# Fitting a nanobody to a PIN domain

A leucine sits in a loop beside two lysines, offering a greasy side chain next to positive charge. It belongs to the target of this run, a PIN domain-containing protein from Ignavibacteriota. Every structure and binding effect described here was computed, and none was measured.

Target sequence, possibly one domain of the protein: MIVIDTNVVAYLFMNGEYTQNTERLLKSDSHWCAPLLWRSEFRSILTLYMRKKLLTLNQSFEIMREAQKILKGNEFSVDSIAVLERVNKCKLSAYDLEFVTLAESLKVKLITLDKKIVNEFPKTAVSLKDY

Starting nanobody: QVQLQESGGGLVQAGGSLRLSCAASGSTFSIVQMGWYRQAPGKQRELVAVIYGRLTEYADSVKGRFTISRDNAKNTVYLQMDSLRPEDTAVYYCNALVDLEEPEYYWGQGTQVTVSS

A model of the two together, with the target as the first chain:
């Protein structure tokens, strides 16, 4: 069981530099968790692709549906006070710290490409590049 | 910046099978989707199948008979064509949609598929 950031989900559906790492990650641990915030972030990513005409509306619907299936039953509300306690201790955004907070509360690793997160929380965060 | 090389076309009897391949090279990380289109004489080029991420889309006329798949390690997309019919006779084109400053479609040169009765 691992927490993944939203960009990790994106690499399964929008091919890029780290898609192979992401597929290896999925093969090694298929129990992916995320805070509900991932939906808002993922819709924002899809919006960028749609406005660049890289995805049709229907393709974006299908991607969103399939991404939600991957995380079905493993989406969490995150305690606001717990996030703010971590905001007080570092310079990361509250958005990033929602993912860190969930991973620490579940006592599992957070998989991310964000070097700032890995540097600030080296016991919890693991780079996607390591896969 | 993207080059596409098709192979696997040919002559086959109705009810038979063919497998088309399309190898992509160059700036392949910029490819958002790949697919197959076909053009019969006197007709417009039409979508056959597209693969985007882990998802696929098919023309209604080929659903259940054709399967698109991808080998990411080889940057290659395949079209398995089963239960072929004479109306599947066309030039088949591989294409890729590439994320540049402007989105751009790249096309292969096409491969002829001929299905005889």
């Amino acid at each position: 069981m691992i927490v993944i950031d939203t960009n990790v989900v994106a690499y399964l559906f929008m091919n890029g530099e780290y898609t192979q790492n992401t597929e290896r990650l999925l093969k090694s641990d298929s129990h992916w968790c995320a805070p509900l915030l991932w939906r808002s972030e993922f819709r924002s990513i899809l919006t960028l692709y749609m406005r660049k005409k890289l995805l049709t509306l229907n393709q974006s619907f299908e991607i969103m549906r399939e991404a939600q299936k991957i995380l079905k039953g493993n989406e969490f509300s995150v305690d606001s006070i717990a996030v703010l306690e971590r905001v007080n201790k570092c310079k990361l955004s509250a958005y990033d710290l929602e993912f860190v907070t969930l991973a620490e509360s579940l006592k599992v690793k957070l998989i991310t490409l964000d070097k700032k997160i890995v540097n600030e929380f080296p016991k919890t965060a693991v780079s996607l590049k390591d896969y | 910046q993207v080059q596409l090389q098709e192979s696997g076309g040919g002559l086959v009897q109705a009810g038979g099978s063919l497998r088309l391949s399309c190898a992509a090279s160059g700036s392949t990380f910029s490819i958002v989707q790949m697919g197959w289109y076909r053009q019969a004489p006197g007709k417009q080029r039409e979508l056959v199948a597209v693969i985007y991420g882990r998802l696929t889309e098919y023309a209604d006329s080929v659903k259940g008979r054709f399967t698109i798949s991808r080998d990411n390690a080889k940057n290659t997309v395949y079209l398995q064509m089963d239960s072929l019919r004479p109306e599947d006779t066309a030039v088949y084109y591989c294409n890729a949609l590439v994320d540049l400053e402007e989105p751009e479609y790249y096309w292969g040169q096409g491969t002829q598929v001929t299905v005889s009765s």

Numbering is sequential along each chain, not by an antibody scheme. The leucine is target L54, which the starting binder surrounded with V32 from CDR1 and L97, D99 and P103 from CDR3. Each design was built on the best so far, the incumbent, and compared with it.

## 1. F29E and V50T

Pairing F29E in CDR1 with V50T in CDR2 left predicted affinity about the same. Binder F29 had rested on target E17, whereas the glutamate only grazed target G16. Position 50 stayed marginal to target Q59. Gains elsewhere, including a salt bridge from binder R54 to target E23, may have offset the lost packing. The starting design remained the incumbent.

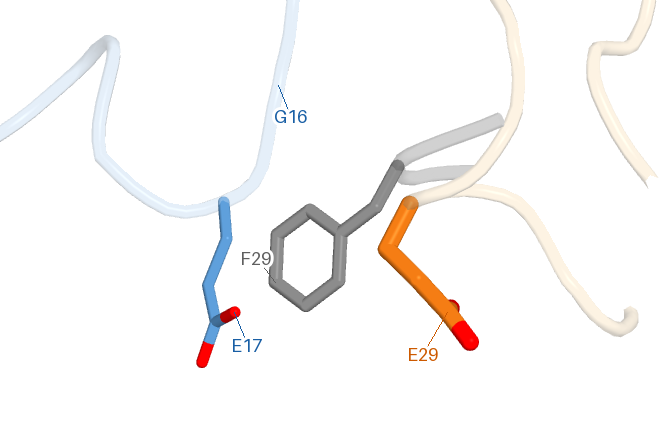
F29E near target G16 and E17, with the old side chain gray, the new one orange and target residues blue. Here and below, any dashes link polar atoms that lie close in one sampled model; the text follows the consensus of the predictions, so the two can differ.

## 2. I31P, V32T and L97N

With I31P and V32T in CDR1 and L97N in CDR3, predicted affinity decreased sharply. No reliable binding pose emerged. Binder V32 and L97 had both pressed against target L54, so polar replacements plausibly spoiled its hydrophobic surroundings, although the proline could also have distorted CDR1.

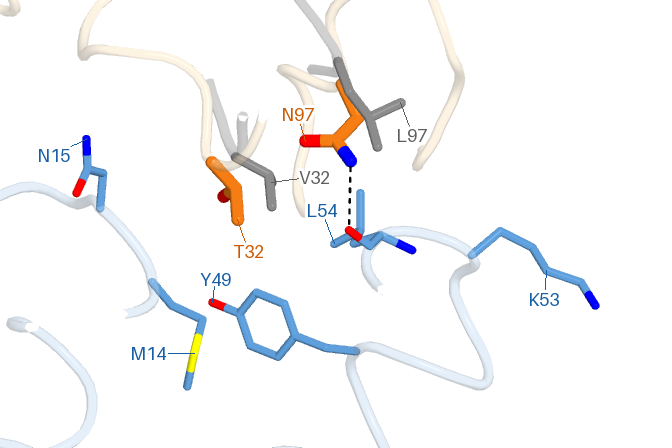
V32T and L97N with target N15, Y49, K53 and L54.

## 3. T28V, D99N and L100G

T28V in CDR1, with D99N and L100G in CDR3, increased predicted affinity. Binder T28 had lacked a steady contact, but the V28 backbone hydrogen-bonded to target N15. Binder N99 traded a salt bridge to target K52 for a hydrogen bond and stayed against target L54. Where binder L100 had only brushed that lysine, the G100 backbone bonded to it.

Glycine's flexibility may have let the loop turn toward the lysine, though no mutation was tested alone. All three were carried forward.

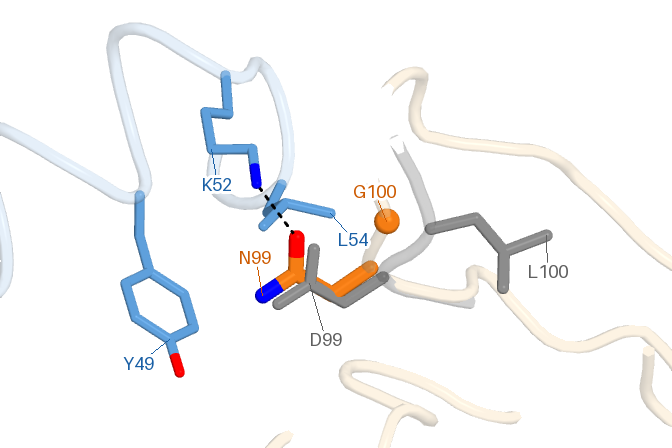
D99N and L100G beside target Y49, K52 and L54.

## 4. I31F, L97R and N99D

Combining I31F, L97R and the reversion N99D decreased predicted affinity. Binder F31 and R97 gained hydrogen bonds to the backbones of target N15 and K53, respectively, and binder D99 recovered its salt bridge, while the bond from binder V28 to target N15 disappeared. These mostly richer contacts do not readily explain the decrease.

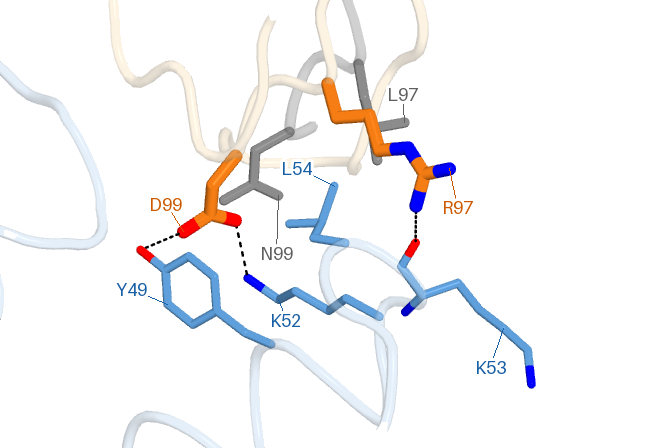
N99D and L97R among target Y49, K52, K53 and L54.

## 5. F29E and S30I

The CDR1 mutations F29E and S30I brought a decrease in predicted affinity. Binder F29 had lain against target G16 and E17, which the glutamate merely skimmed. Binder I30 found no steady partner, and binder V28 lost its bond to target N15. An acid near target E17 may be unfavorable, but design 1 tolerated it, so context probably mattered.

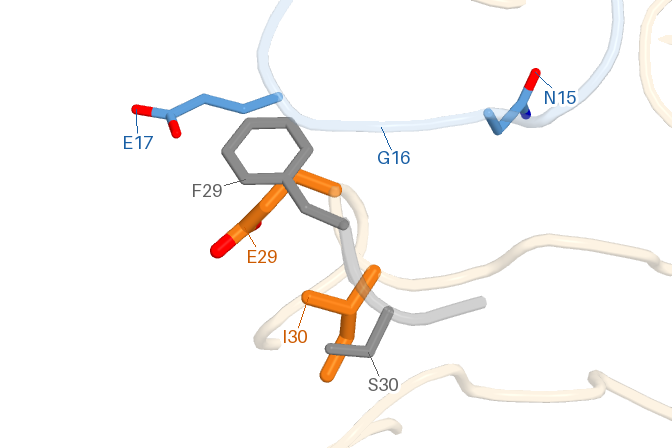
F29E and S30I alongside target N15, G16 and E17.

## 6. G53F, R54S and L97Q

G53F and R54S in CDR2, together with L97Q, produced a large decrease in predicted affinity. The complex could not be modelled with confidence. Binder G53 had sat close to target L12 and F13, perhaps with no room for a ring. Serine lacks the long side chain with which binder R54 had reached those residues, and glutamine added polarity beside target L54.

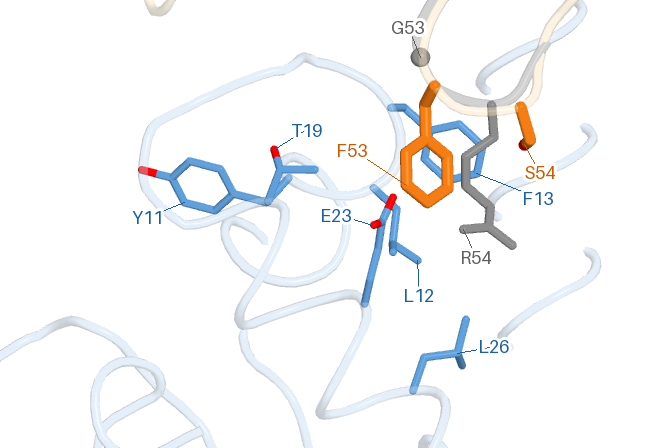
G53F and R54S laid onto the incumbent's pose, near target L12, F13 and E23.

## 7. Y52W and P103I

After Y52W in CDR2 and P103I in CDR3, predicted affinity decreased steeply. There was no dependable pose to inspect. In the incumbent, binder Y52 lay against target Q59 and I63, and binder P103 against target K52 and L54. Tryptophan may have been too bulky for the helix surface, or removing proline may have loosened CDR3.

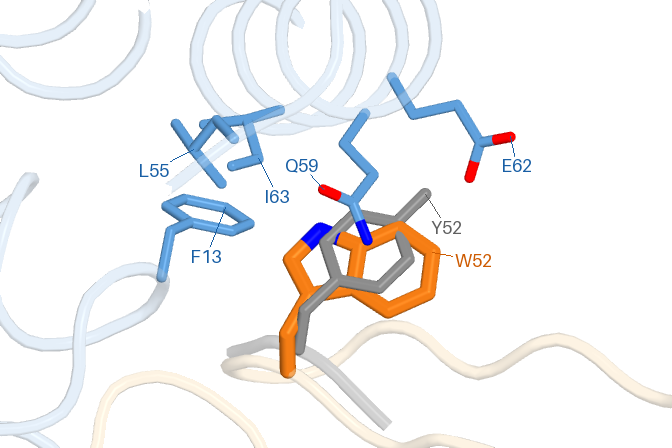
Y52W with target F13, Q59, E62 and I63.

## 8. Y52W and N99G

Y52W returned alongside N99G, and predicted affinity again decreased greatly. The binder's placement was uncertain. Glycine removed the side chain that had bonded to target K52 and leaned on target L54, so either mutation could have been responsible.

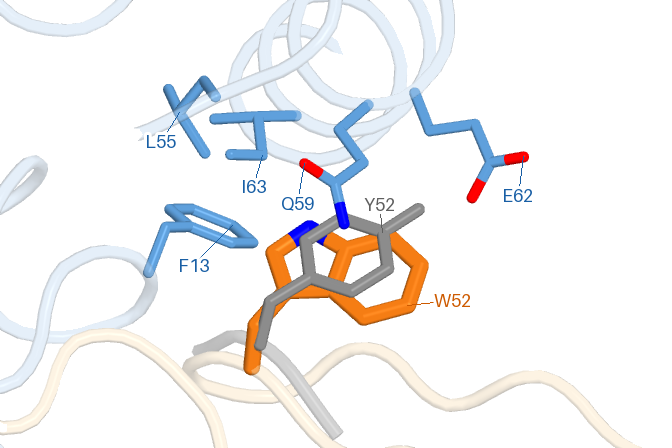
Y52W near target L55, Q59 and I63.

## 9. Q33F, Y52W and G100S

Q33F, Y52W and G100S, one in each CDR, decreased predicted affinity by a wide margin. No convincing pose was found. Binder Q33 had hydrogen-bonded to target Q59 and the backbone of target L54, which a phenyl ring cannot do. Three large losses sharing Y52W cast suspicion on the tryptophan without isolating it.

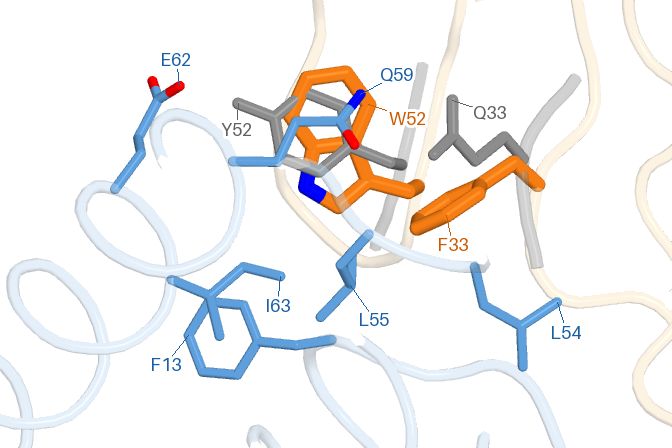
Y52W and Q33F beside target L54, L55, Q59 and I63.

## 10. F29R, L55M and N99V

For F29R, L55M and N99V, predicted affinity showed a large decrease. The new contacts could not be established. In CDR2, binder L55 had nestled against target E62, I63 and E66, where the more flexible methionine might fit less well. The other mutations removed a ring beside target E17 and an amide bonded to target K52.

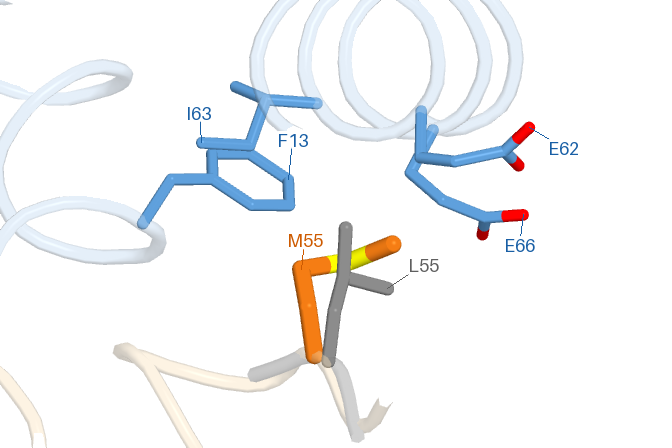
Binder L55M with target F13, E62, I63 and E66.

## 11. Y52I, V98Y and G100V

Y52I, joined by V98Y and G100V in CDR3, decreased predicted affinity. Binder I52 touched target L55 and Q59 but no longer reached I63, and binder Y98 remained peripheral. Binder V100 lost the backbone bond to target K52, consistent with a branched residue restricting a turn that glycine allowed. Binder Q33 also lost its bond to target Q59.

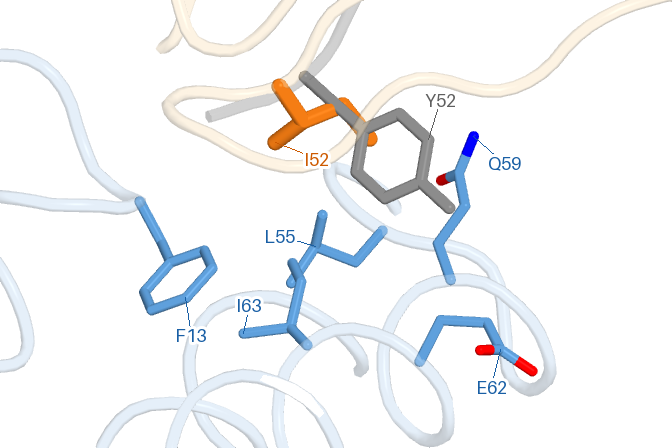
Y52I next to target L55, Q59 and I63.

## 12. F29L, G53P and L97I

With F29L, G53P and L97I came a steep decrease in predicted affinity. The model yielded no trustworthy pose. Binder positions 29 and 97 stayed hydrophobic, making proline the most drastic change. It may have forced CDR2 out of shape beside target L12 and F13.

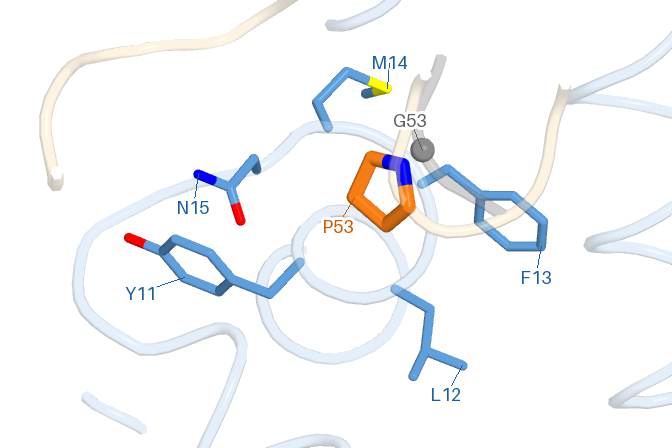
G53P alongside target Y11 through N15.

## 13. I31M, Q33E and Y52R

When I31M, Q33E and Y52R were combined, predicted affinity decreased. Binder M31 stayed at the fringe of target N15, while binder E33 lost the glutamine's hydrogen bonds. Binder R52 took over the bond to the target L54 backbone but gave up packing against target Q59 and I63. Binder V32 also slipped off target Y49 and L54, suggesting that new polar contacts did not repay the lost fit.

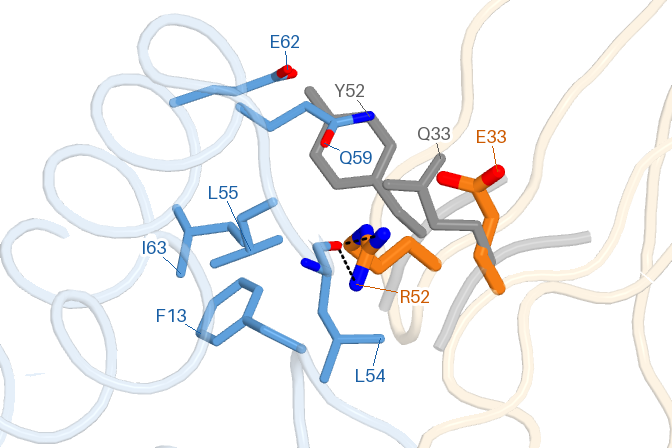
Y52R and Q33E among target L54, L55, Q59 and I63.

## 14. P103A and Y105H

The CDR3 mutations P103A and Y105H gave an increase in predicted affinity. Binder A103 kept the proline's contact with target L54 but not with K52, and neither residue at binder position 105 touched the target steadily. The contacts do not explain the gain, though the loop may have settled more comfortably. This design became the incumbent.

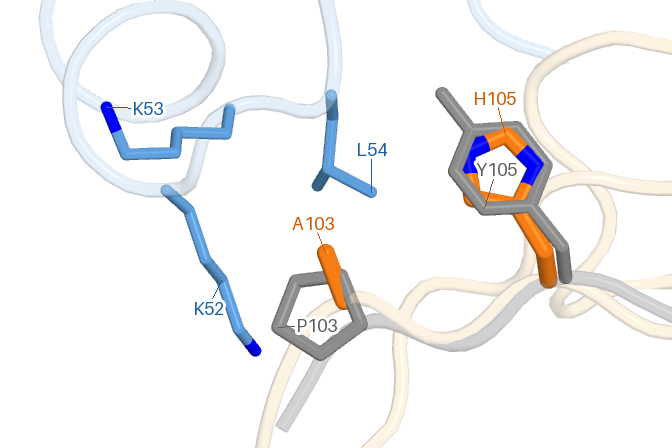
P103A and Y105H near target K52, K53 and L54.

## 15. V28T, F29Y and N99A

The reversion V28T, with F29Y and N99A, decreased predicted affinity. Binder T28 lost the bond to target N15, and binder Y29 packed against target E17 but no longer G16. Binder A99 still met target L54, yet neither it nor binder G100 bonded to target K52. Undoing the hydrogen bonds from design 3 probably outweighed a new salt bridge between binder R54 and target E23.

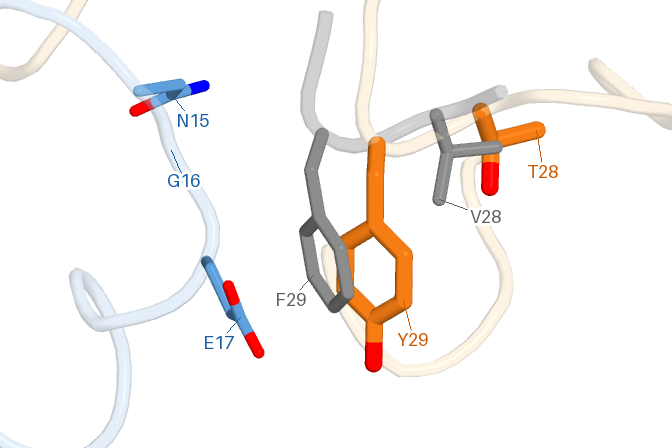
F29Y and V28T beside target N15, G16 and E17.

## What the predictions favor

Design 14 was the best overall, carrying T28V, D99N, L100G, P103A and Y105H. Its predicted affinity was far higher than at the start, and its interface was modelled with moderate confidence.

Final nanobody: QVQLQESGGGLVQAGGSLRLSCAASGSVFSIVQMGWYRQAPGKQRELVAVIYGRLTEYADSVKGRFTISRDNAKNTVYLQMDSLRPEDTAVYYCNALVNGEEAEHYWGQGTQVTVSS

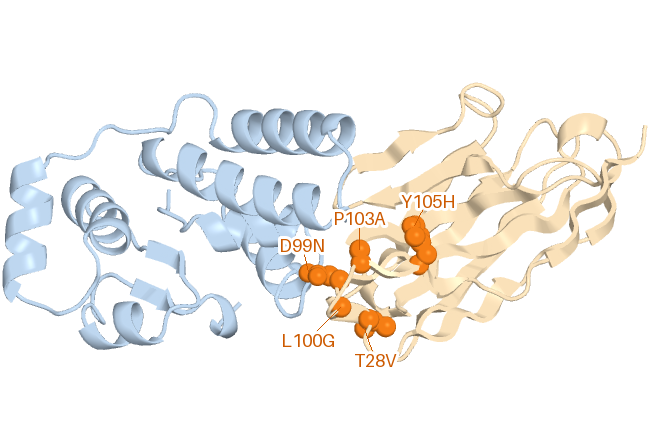
The final complex, with the target pale blue, the binder pale orange and side chains that differ from the start as orange spheres.

Because mutations came in groups, preferences at single positions are inferences. The predictions favor a compact, nonpolar collar around target L54, formed by binder V32, L97 and A103. Around it, they favor neutral hydrogen-bonding groups: binder Q33 for target Q59 and the L54 backbone, and binder N99 with a flexible G100 for target K52.

In CDR1, they favor V28, whose backbone met target N15, and the F29 ring against target G16 and E17, although design 1 did without it. In CDR2, they favor a tyrosine at 52 and a leucine at 55 against the helix bearing target I63, with a small G53 and a long R54 beside target L12 and F13.

The changes to avoid are those that accompanied lower predicted affinity: polar residues at binder 32 or 97, tryptophan at 52, bulk or proline at 53, and loss of the amides at 33 and 99. Extra salt bridges never came with a predicted gain, so the models favor keeping the close packing and backbone hydrogen bonds over adding charge pairs.